The binder covers a loop-rich surface of an alphaproteobacterial D,D-heptose 1,7-bisphosphate phosphatase, where exposed hydrophobic side chains lie among polar and charged ones. It is a 91-residue minibinder that meets this target with both strands and loops. Nothing here was tested at the bench: all structures and effects on binding are model predictions.

Target sequence: MPETQPRRYALLDRDGTINLDTGYLADPAGFELLPGALAGLKRLVAAGFGLVVVTNQSGIARGLIRPEALEAIHERMCQLLAPHGIRFDAIEICPHGPEEGCDCRKPSPGMVRRAAARLGFDPTRAVVFGDKPSDMGLARAVGAMAVLIGDEAAAGASEPAPDLWAPDLDAAARLVIDGTPPA

Starting binder: QKEPEIESIGYYEFEDKDGKRKWLKLIVYRKDGKYYAPVMVYDNKSDSDDNKDHVKQLEDDSKEGLFKKLDEWLEEKFGVKYKDLKLLRKR

Backbone model:
């Protein structure tokens, strides 16, 4: 008899959710954690969530970001977070441009399906955190909860609509974790 | 490393010198006593992962100098100034 539920996963957008979105970030020195990102990630880990980054990086296809620069950016991200007990079980990247017809560019589910197959999690029990409508669409495509990092205006304009929204990842993580009714 | 101090995230629309509608996201933040502004200009209203038109990274020791550089760049690329942008929302 299984004694525990399979681990739930947080499926995290990178730009605009974890780090400041500077558009085609190509220099590791420009990687800046957003306010609330560290605290939010710590809450998710403390609550037992596994962590997966799912990120569209069309800058690769556009020739604006070299693949090795992206690797260096993700190494810096991991170096900033590891002292706080935060490790990503996967970093899934879509390097394609929007018109290439790939299966992985959000809202298409390919990055999540790959991570789920490799890590053995159920996407319908996962939570997508992201700041864009494509993240909400990804959540809908895989049956995950959709949480928008943004404001009321962004939530109201998002199609598909989020299930929840919050101004930063800390607030968003609290809503997801503390939303359980009292015993 | 300390988190940057975000002063504003603004979302704007404007019409460029060729009559084309554009959307702009401006982030103003401070780190280590300097001001920084990533500027992202889009060809569509959708808050998409695709930065279609132009991206600029501005920095200056002062907020006034930062906005002067913003005006210079906006005028060069689009024929507008910051005051010509229509604020849609700010967070």
């Amino acid at each position: 008899m299984p004694e525990t539920q399979p681990r739930r996963y947080a499926l995290l957008d990178r730009d605009g959710t974890i780090n400041l979105d500077t558009g085609y970030l190509a220099d590791p020195a420009g990687f800046e954690l957003l306010p609330g990102a560290l605290a939010g990630l710590k809450r998710l880990v403390a609550a037992g969530f596994g962590l997966v980054v799912v990120t569209n990086q069309s800058g690769i296809a556009r020739g604006l970001i070299r693949p090795e620069a992206l690797e260096a950016i993700h190494e810096r991200m991991c170096q900033l977070l590891a002292p706080h007990g935060i490790r990503f079980d996967a970093i899934e990247i879509c390097p394609h441009g929007p018109e290439e017809g790939c299966d992985c560019r959000k809202p298409s589910p390919g990055m999540v399906r790959r991570a789920a197959a490799r890590l053995g999690f159920d996407p319908t029990r996962a939570v997508v955190f992201g700041d864009k409508p494509s993240d909400m669409g990804l959540a809908r495509a895989v049956g995950a909860m959709a949480v928008l990092i943004g404001d009321e205006a962004a939530a109201g304009a998002s199609e598909p609509a989020p299930d929840l929204w919050a101004p930063d990842l800390d607030a968003a993580a609290r809503l997801v974790i503390d939303g359980t009714p009292p015993a | 490393q300390k988190e940057p101090e975000i002063e504003s995230i603004g979302y704007y629309e404007f019409e460029d010198k060729d009559g084309k509608r554009k959307w702009l996201k401006l982030i103003v933040y401070r780190k280590d006593g300097k001001y920084y502004a990533p500027v992202m200009v889009y060809d569509n209203k959708s808050d998409s992962d695709d930065n279609k038109d132009h991206v600029k990274q501005l920095e200056d020791d002062s907020k006034e100098g930062l906005f002067k550089k913003l005006d210079e760049w906006l005028e060069e690329k689009f024929g507008v100034k910051y005051k010509d942008l229509k604020l849609l929302r700010k967070r």

Each variant is made from, and compared with, the best design so far, called the incumbent. Replacements are always in the binder, and the residues they contact belong to the target.

## Variant 1: S48E

The binder's loop residue S48 only grazes target R105. With glutamate there, the variant outperforms the start in silico by a wide margin and becomes the incumbent. E48 lies against K132, P133 and S134, hydrogen bonding to the side chain and backbone of S134. Its longer reach probably brings a good acceptor to donors that serine misses.

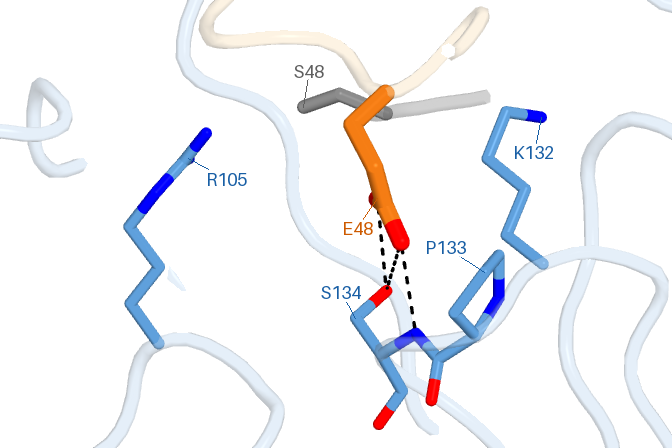
S48E near target R105, K132, P133 and S134, with the old side chain gray, the new one orange and target residues blue. In every panel, a dashed line is a polar contact in that particular model; a bond that most other predictions lack is treated as absent in the text.

## Variant 2: E48I

Isoleucine now replaces the glutamate that bonds to target S134. The change is computed to be strongly unfavorable. I48 makes no lasting contact and its side chain cannot hydrogen bond, suggesting that this spot rewards polarity over hydrophobic bulk.

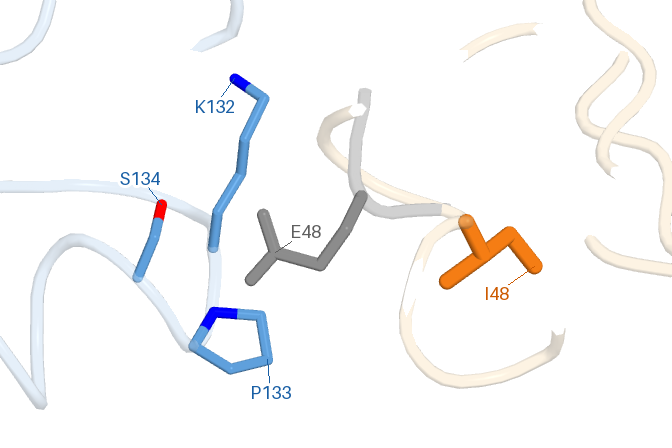
E48I beside target K132, P133 and S134.

## Variant 3: D49I+R89L

Loop residue D49 hydrogen bonds to target S58 and forms salt bridges with R62 and R105. R89, on the fifth strand, pairs with target D151 and touches A153. The variant badly underperforms in silico. No reliable pose emerges, so blaming the lost charge pairs is only an inference.

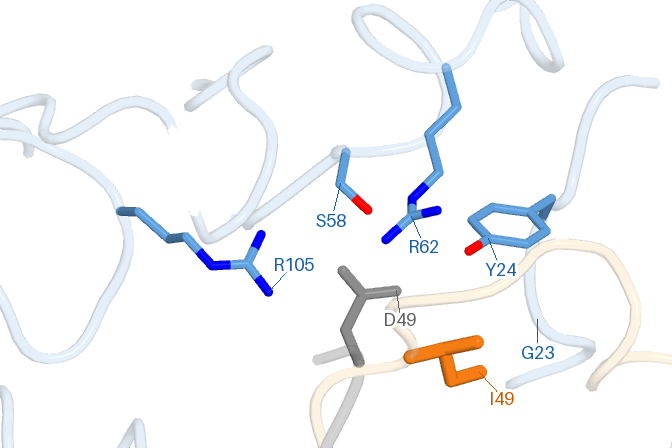
D49I with target Y24, S58, R62 and R105.

## Variant 4: P38N+K52P

P38, on the third strand, rests on target T22, and loop residue K52 on Y24. This pair is computed to be favorable and is carried forward.

N38 keeps the T22 contact and adds a hydrogen bond to the D21 backbone. P52 fits against G23 and Y24 while its backbone bonds to Y24 and R62, and proline may also steady the loop. Either replacement could account for the gain. Nearby, binder D49 takes over the K132 contact from E48.

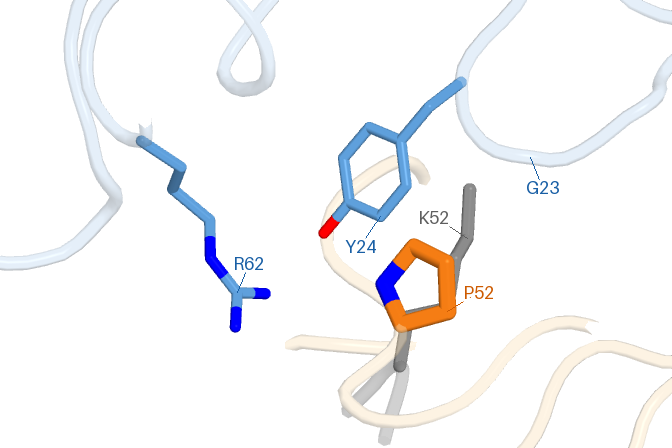
K52P beside target G23, Y24 and R62.

## Variant 5: E5K

E5, on the first strand, has no persistent target contact. Reversing its charge underperforms in silico. K5 is equally uninvolved, and although binder N51 loses its hydrogen bond to target Y24, local contacts offer no explanation.

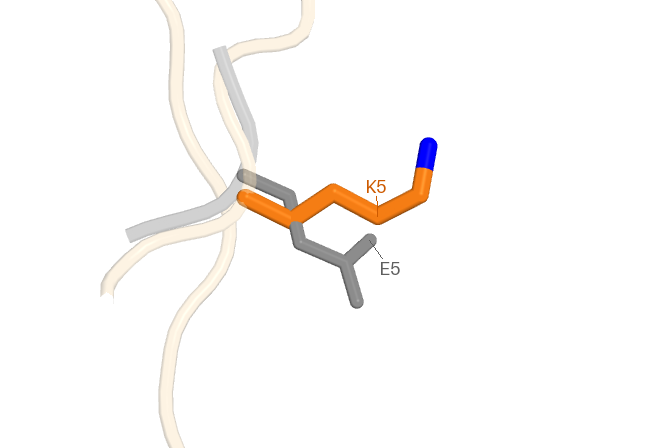
E5K, with no target residue close enough to draw.

## Variant 6: I27A+N51D+K90D

I27, on the second strand, touches target D21, while K90, on the fifth, brushes D151 and A154. Loop residue N51 hydrogen bonds to Y24, S58 and R62 and lies against P98. Together, the replacements are computed to be highly unfavorable.

The pose shifts, A27 meets T22 and D90 makes no stable contact. D51 gains a salt bridge to R105 but loses the R62 bond, and the binder's Y29 and K31 leave target L20 and E32. The new charge pair apparently cannot offset these losses.

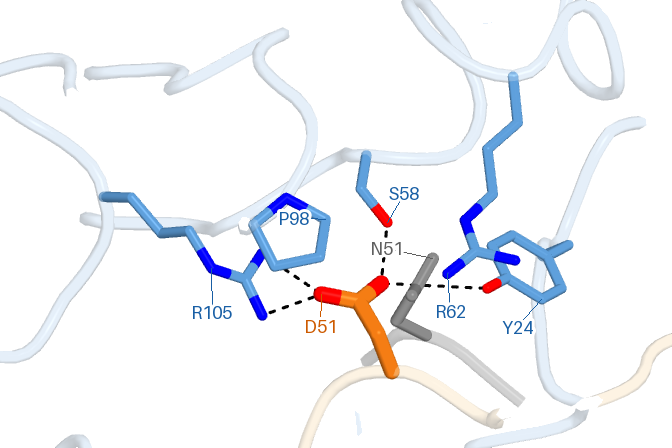
N51D among target Y24, S58, R62, P98 and R105.

## Variant 7: P4L+W23Y

Loop residue P4 skims target E32, L33 and P35, whereas W23, on the second strand, has no regular partner. In silico, the variant underperforms by a long way. The binder docks differently, with L4 on A29 and G30 and Y23 still unengaged, so neither replacement can be judged separately.

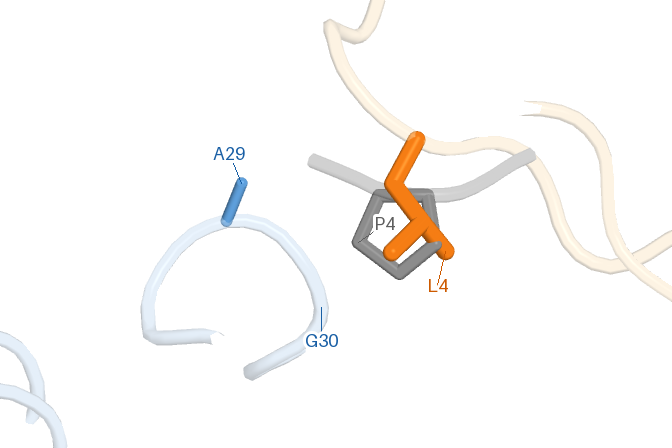
P4L near target A29 and G30, with the old binder laid onto the new pose.

## Variant 8: Q1V+D50L+R89H

Terminal Q1 just reaches target R76, and R89 now only brushes A153, A154 and A157. Loop residue D50 touches N56 and forms a salt bridge with R105. The combination is computed to be unfavorable.

V1 grazes L33, L80 and H84, H89 hydrogen bonds to D151, and L50 moves onto K132. Losing the R105 salt bridge, along with binder N51's bonds to Y24 and R62, plausibly outweighs these additions.

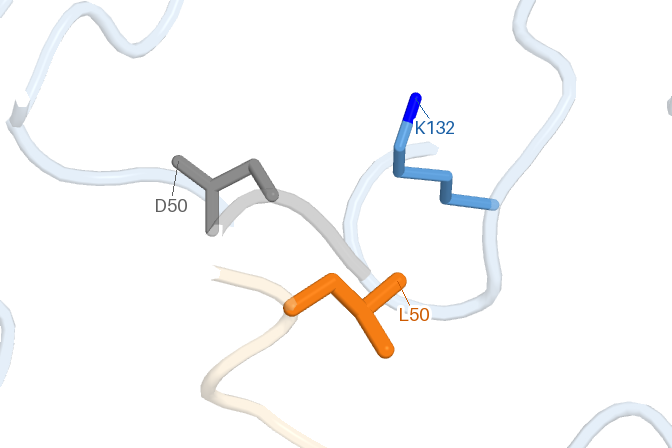
D50L near target K132, with the old binder laid onto the new pose.

## Variant 9: I6T+N51H

I6, on the first strand, sits against target P35, and N51 bonds to Y24, S58 and R62. Replacing both underperforms sharply in silico. The smaller, polar T6 leaves P35 and scarcely reaches L34, while H51 touches R62 without bonding to it. Both hydrophobic packing and polar fit seem to suffer.

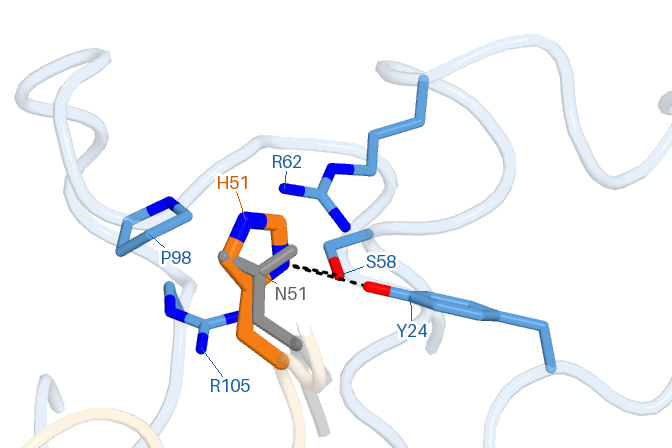
N51H among target Y24, S58, R62 and P98.

## Variant 10: I6V+D49P

I6 contacts target P35, while D49 now leans on K132 and hydrogen bonds to S134. The computed effect is unfavorable. V6 preserves the P35 contact, but P49 lies on K132 and P133 without the hydrogen bond, and binder D50 loses its salt bridge to R105. That makes the proline the likelier cause.

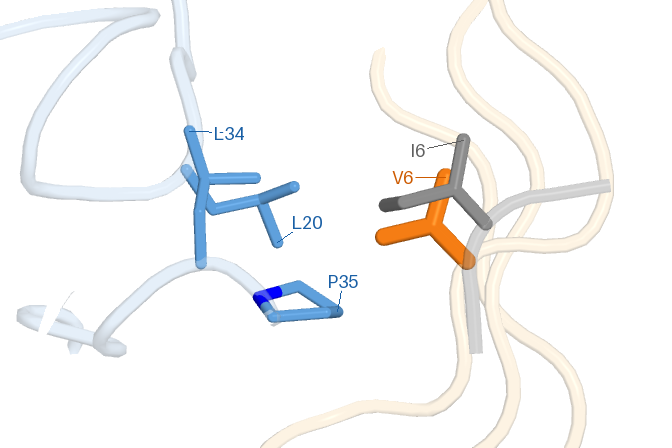
I6V near target L20, L34 and P35.

## Variant 11: Y29F+K31H+N38Y

On the second strand, Y29 rests on target L20 and K31 forms a salt bridge with E32. N38 bonds to the D21 backbone. This variant heavily underperforms the incumbent in silico.

F29 still meets L20, but H31 hardly reaches E32, and Y38 gives up the backbone bond while lying across L20 and T22. The lost polar interactions probably matter more than the added aromatic surface.

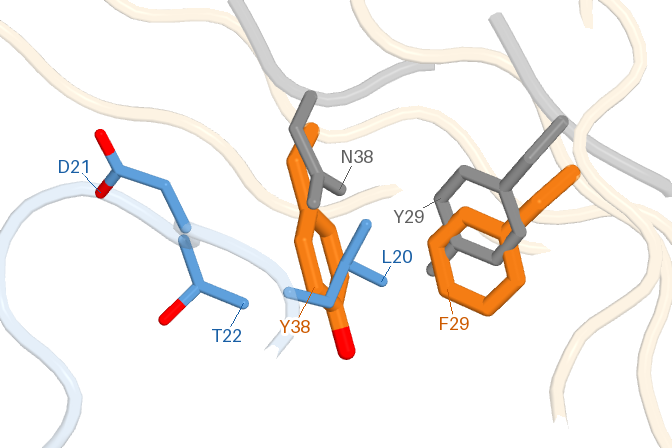
N38Y and Y29F beside target L20, D21 and T22.

## Variant 12: P52E+R91S

P52 nestles against target G23 and Y24. Terminal R91 pairs with D131, packs against I149 and G150, and bonds to the G16 and I149 backbones. The replacements are computed to be unfavorable. E52 retains only a glancing contact with R62, and S91 just packs against D151, so two separate anchors appear weakened.

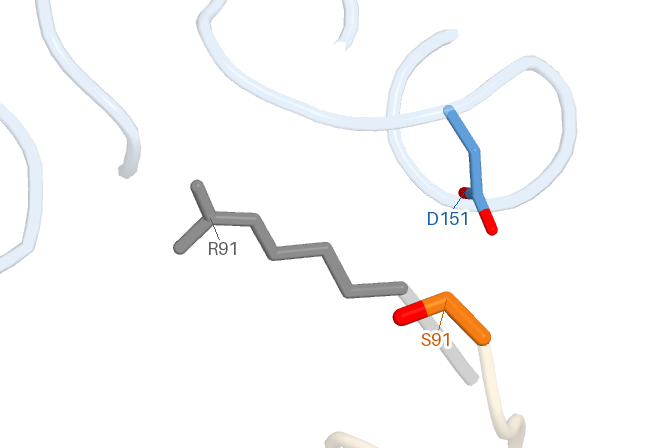
R91S near target D151, with the old binder laid onto the new pose.

## Variant 13: K25N+Y29N+N51F

K25, on the second strand, forms salt bridges with target D21 and D131. Y29 covers L20, and N51 bonds to Y24, S58 and R62. The variant underperforms severely in silico.

N25 loses contact, N29 scarcely meets L20, and F51 packs against S58, R62 and P98 without hydrogen bonds. Each replacement removes chemistry suited to its partners, so all may contribute.

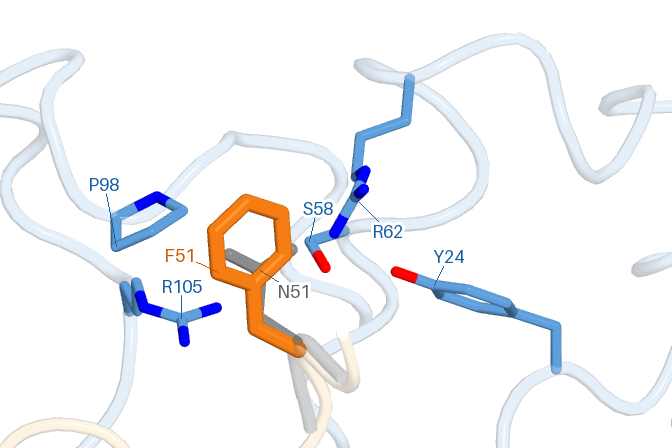
N51F among target Y24, S58, R62 and P98.

## Variant 14: K31D+N38Y

K31 pairs with target E32, and N38 with the D21 backbone. Changing both is computed to be very unfavorable. D31 puts a negative charge beside E32, probably turning attraction into repulsion, and Y38 again lies on L20 and T22 without the hydrogen bond.

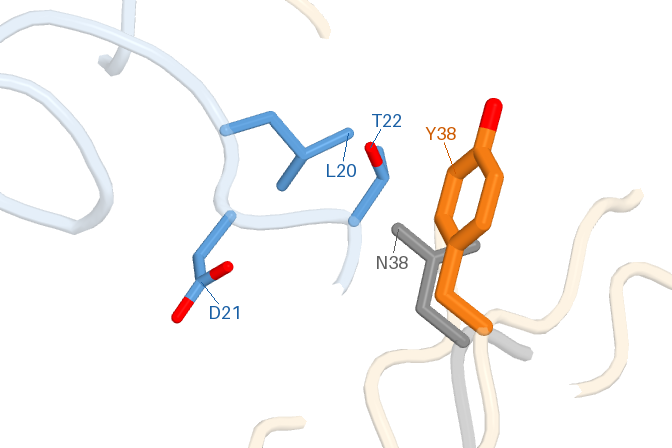
N38Y beside target L20, D21 and T22.

## Variant 15: I6F+D49E

I6 touches target P35, and D49 contacts K132 and S134. With both enlarged, the design greatly underperforms in silico. F6 spreads over L20, L34 and P35, while E49 meets K132 and P133 but loses the S134 bond. Side-chain length may matter at position 49, though the bulky ring could also be responsible.

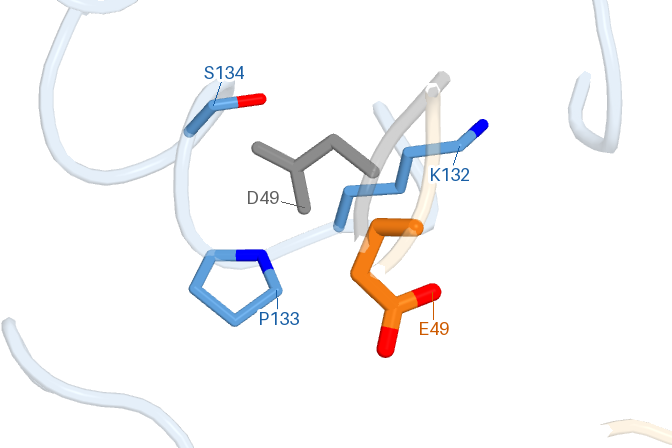
D49E beside target K132, P133 and S134.

## Variant 16: P4L+Y36K+R89Y

P4 lightly touches target E32, L33 and P35, and R89 skims A153, A154 and A157. Y36, on the third strand, has no consistent contact. The variant outperforms the incumbent in silico and takes its place.

L4 settles against L20, E32 and P35, Y89 lies across the helical alanines, and K36 stays unengaged. Fuller hydrophobic packing is a plausible reason, though no replacement is isolated. P4L also appeared in variant 7, so its context evidently matters.

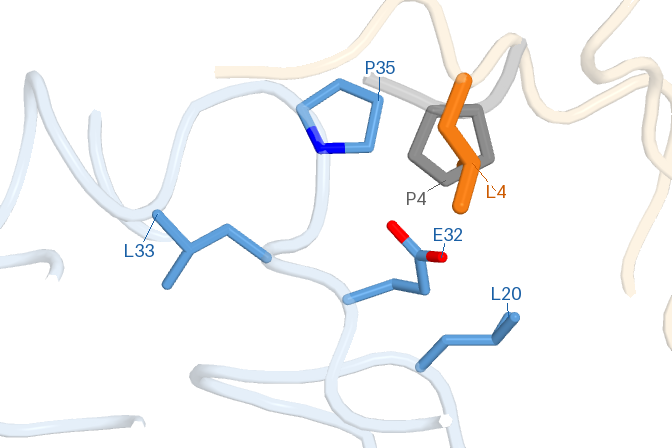
P4L beside target L20, E32, L33 and P35.

## Variant 17: Q1R

Q1 now grazes target L80. Arginine here is computed to be about neutral, and the incumbent stays. R1 finds no lasting partner, suggesting that this terminus contributes little.

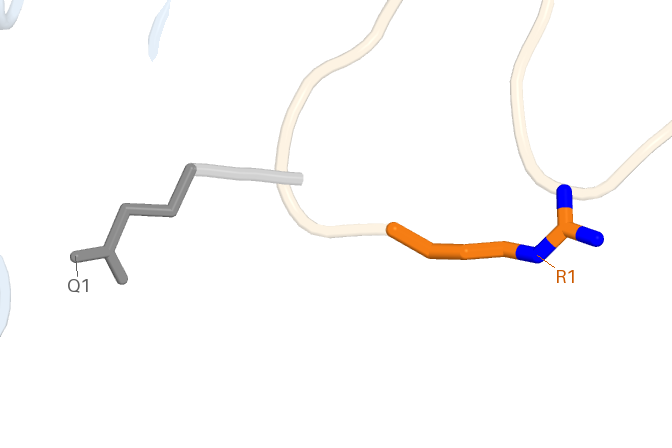
Q1R, with the old binder laid onto the new pose and no target residue close enough to draw.

## Variant 18: Q1V+I6V

Q1 brushes target L80, and I6 lies against L34 and P35. The variant performs on a par with the incumbent in silico and is not kept. V1 gains packing with L33, L80 and H84, but V6 loses L34 and binder L4 loses P35, so the changes may cancel.

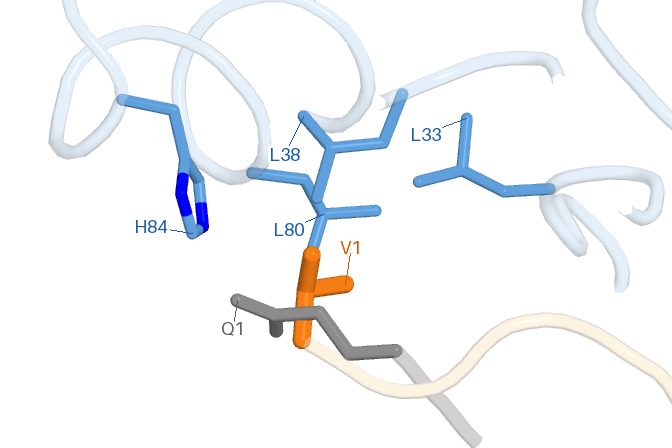
Q1V near target L33, L38, L80 and H84.

## What the target wants from a binder

The best design is variant 16, carrying P4L+Y36K+P38N+S48E+K52P+R89Y. It far outperforms the start in silico, with a confidently predicted interface.

Final binder: QKELEIESIGYYEFEDKDGKRKWLKLIVYRKDGKYKANVMVYDNKSDEDDNPDHVKQLEDDSKEGLFKKLDEWLEEKFGVKYKDLKLLYKR

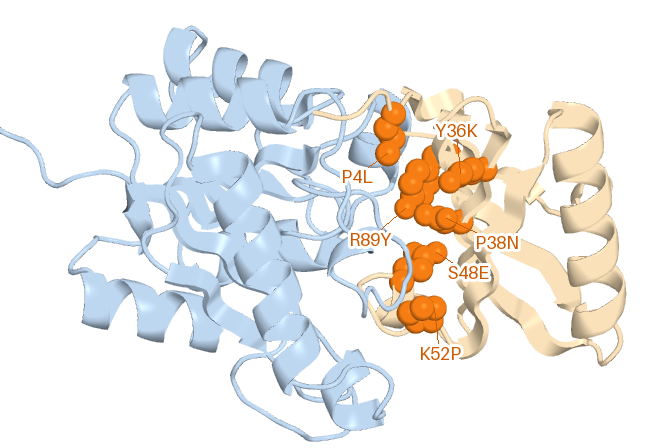
The final complex, with the target pale blue, the binder pale orange and side chains that differ from the start as orange spheres.

The predictions favor a polar loop in the binder: D49 at target S134, D50 at R105, and N51 at Y24, S58 and R62, followed by P52 against G23 and Y24. Glutamate is preferred to serine or isoleucine at position 48, although its early contacts do not persist in the final model.

They also favor positive side chains opposite the target's acids, with K25 at D21 and D131, K31 at E32, and R91 at D131, plus N38's amide at the D21 backbone. Hydrophobic or aromatic side chains suit positions 4, 6, 27 and 29, around target L20, L34 and P35, and position 89, over the alanines.

The models argue against trading hydrogen bonds or salt bridges for bulk, placing an acid beside target E32, or putting small polar residues on the hydrophobic patch. Most of this evidence comes from combined replacements, so individual preferences remain inferences.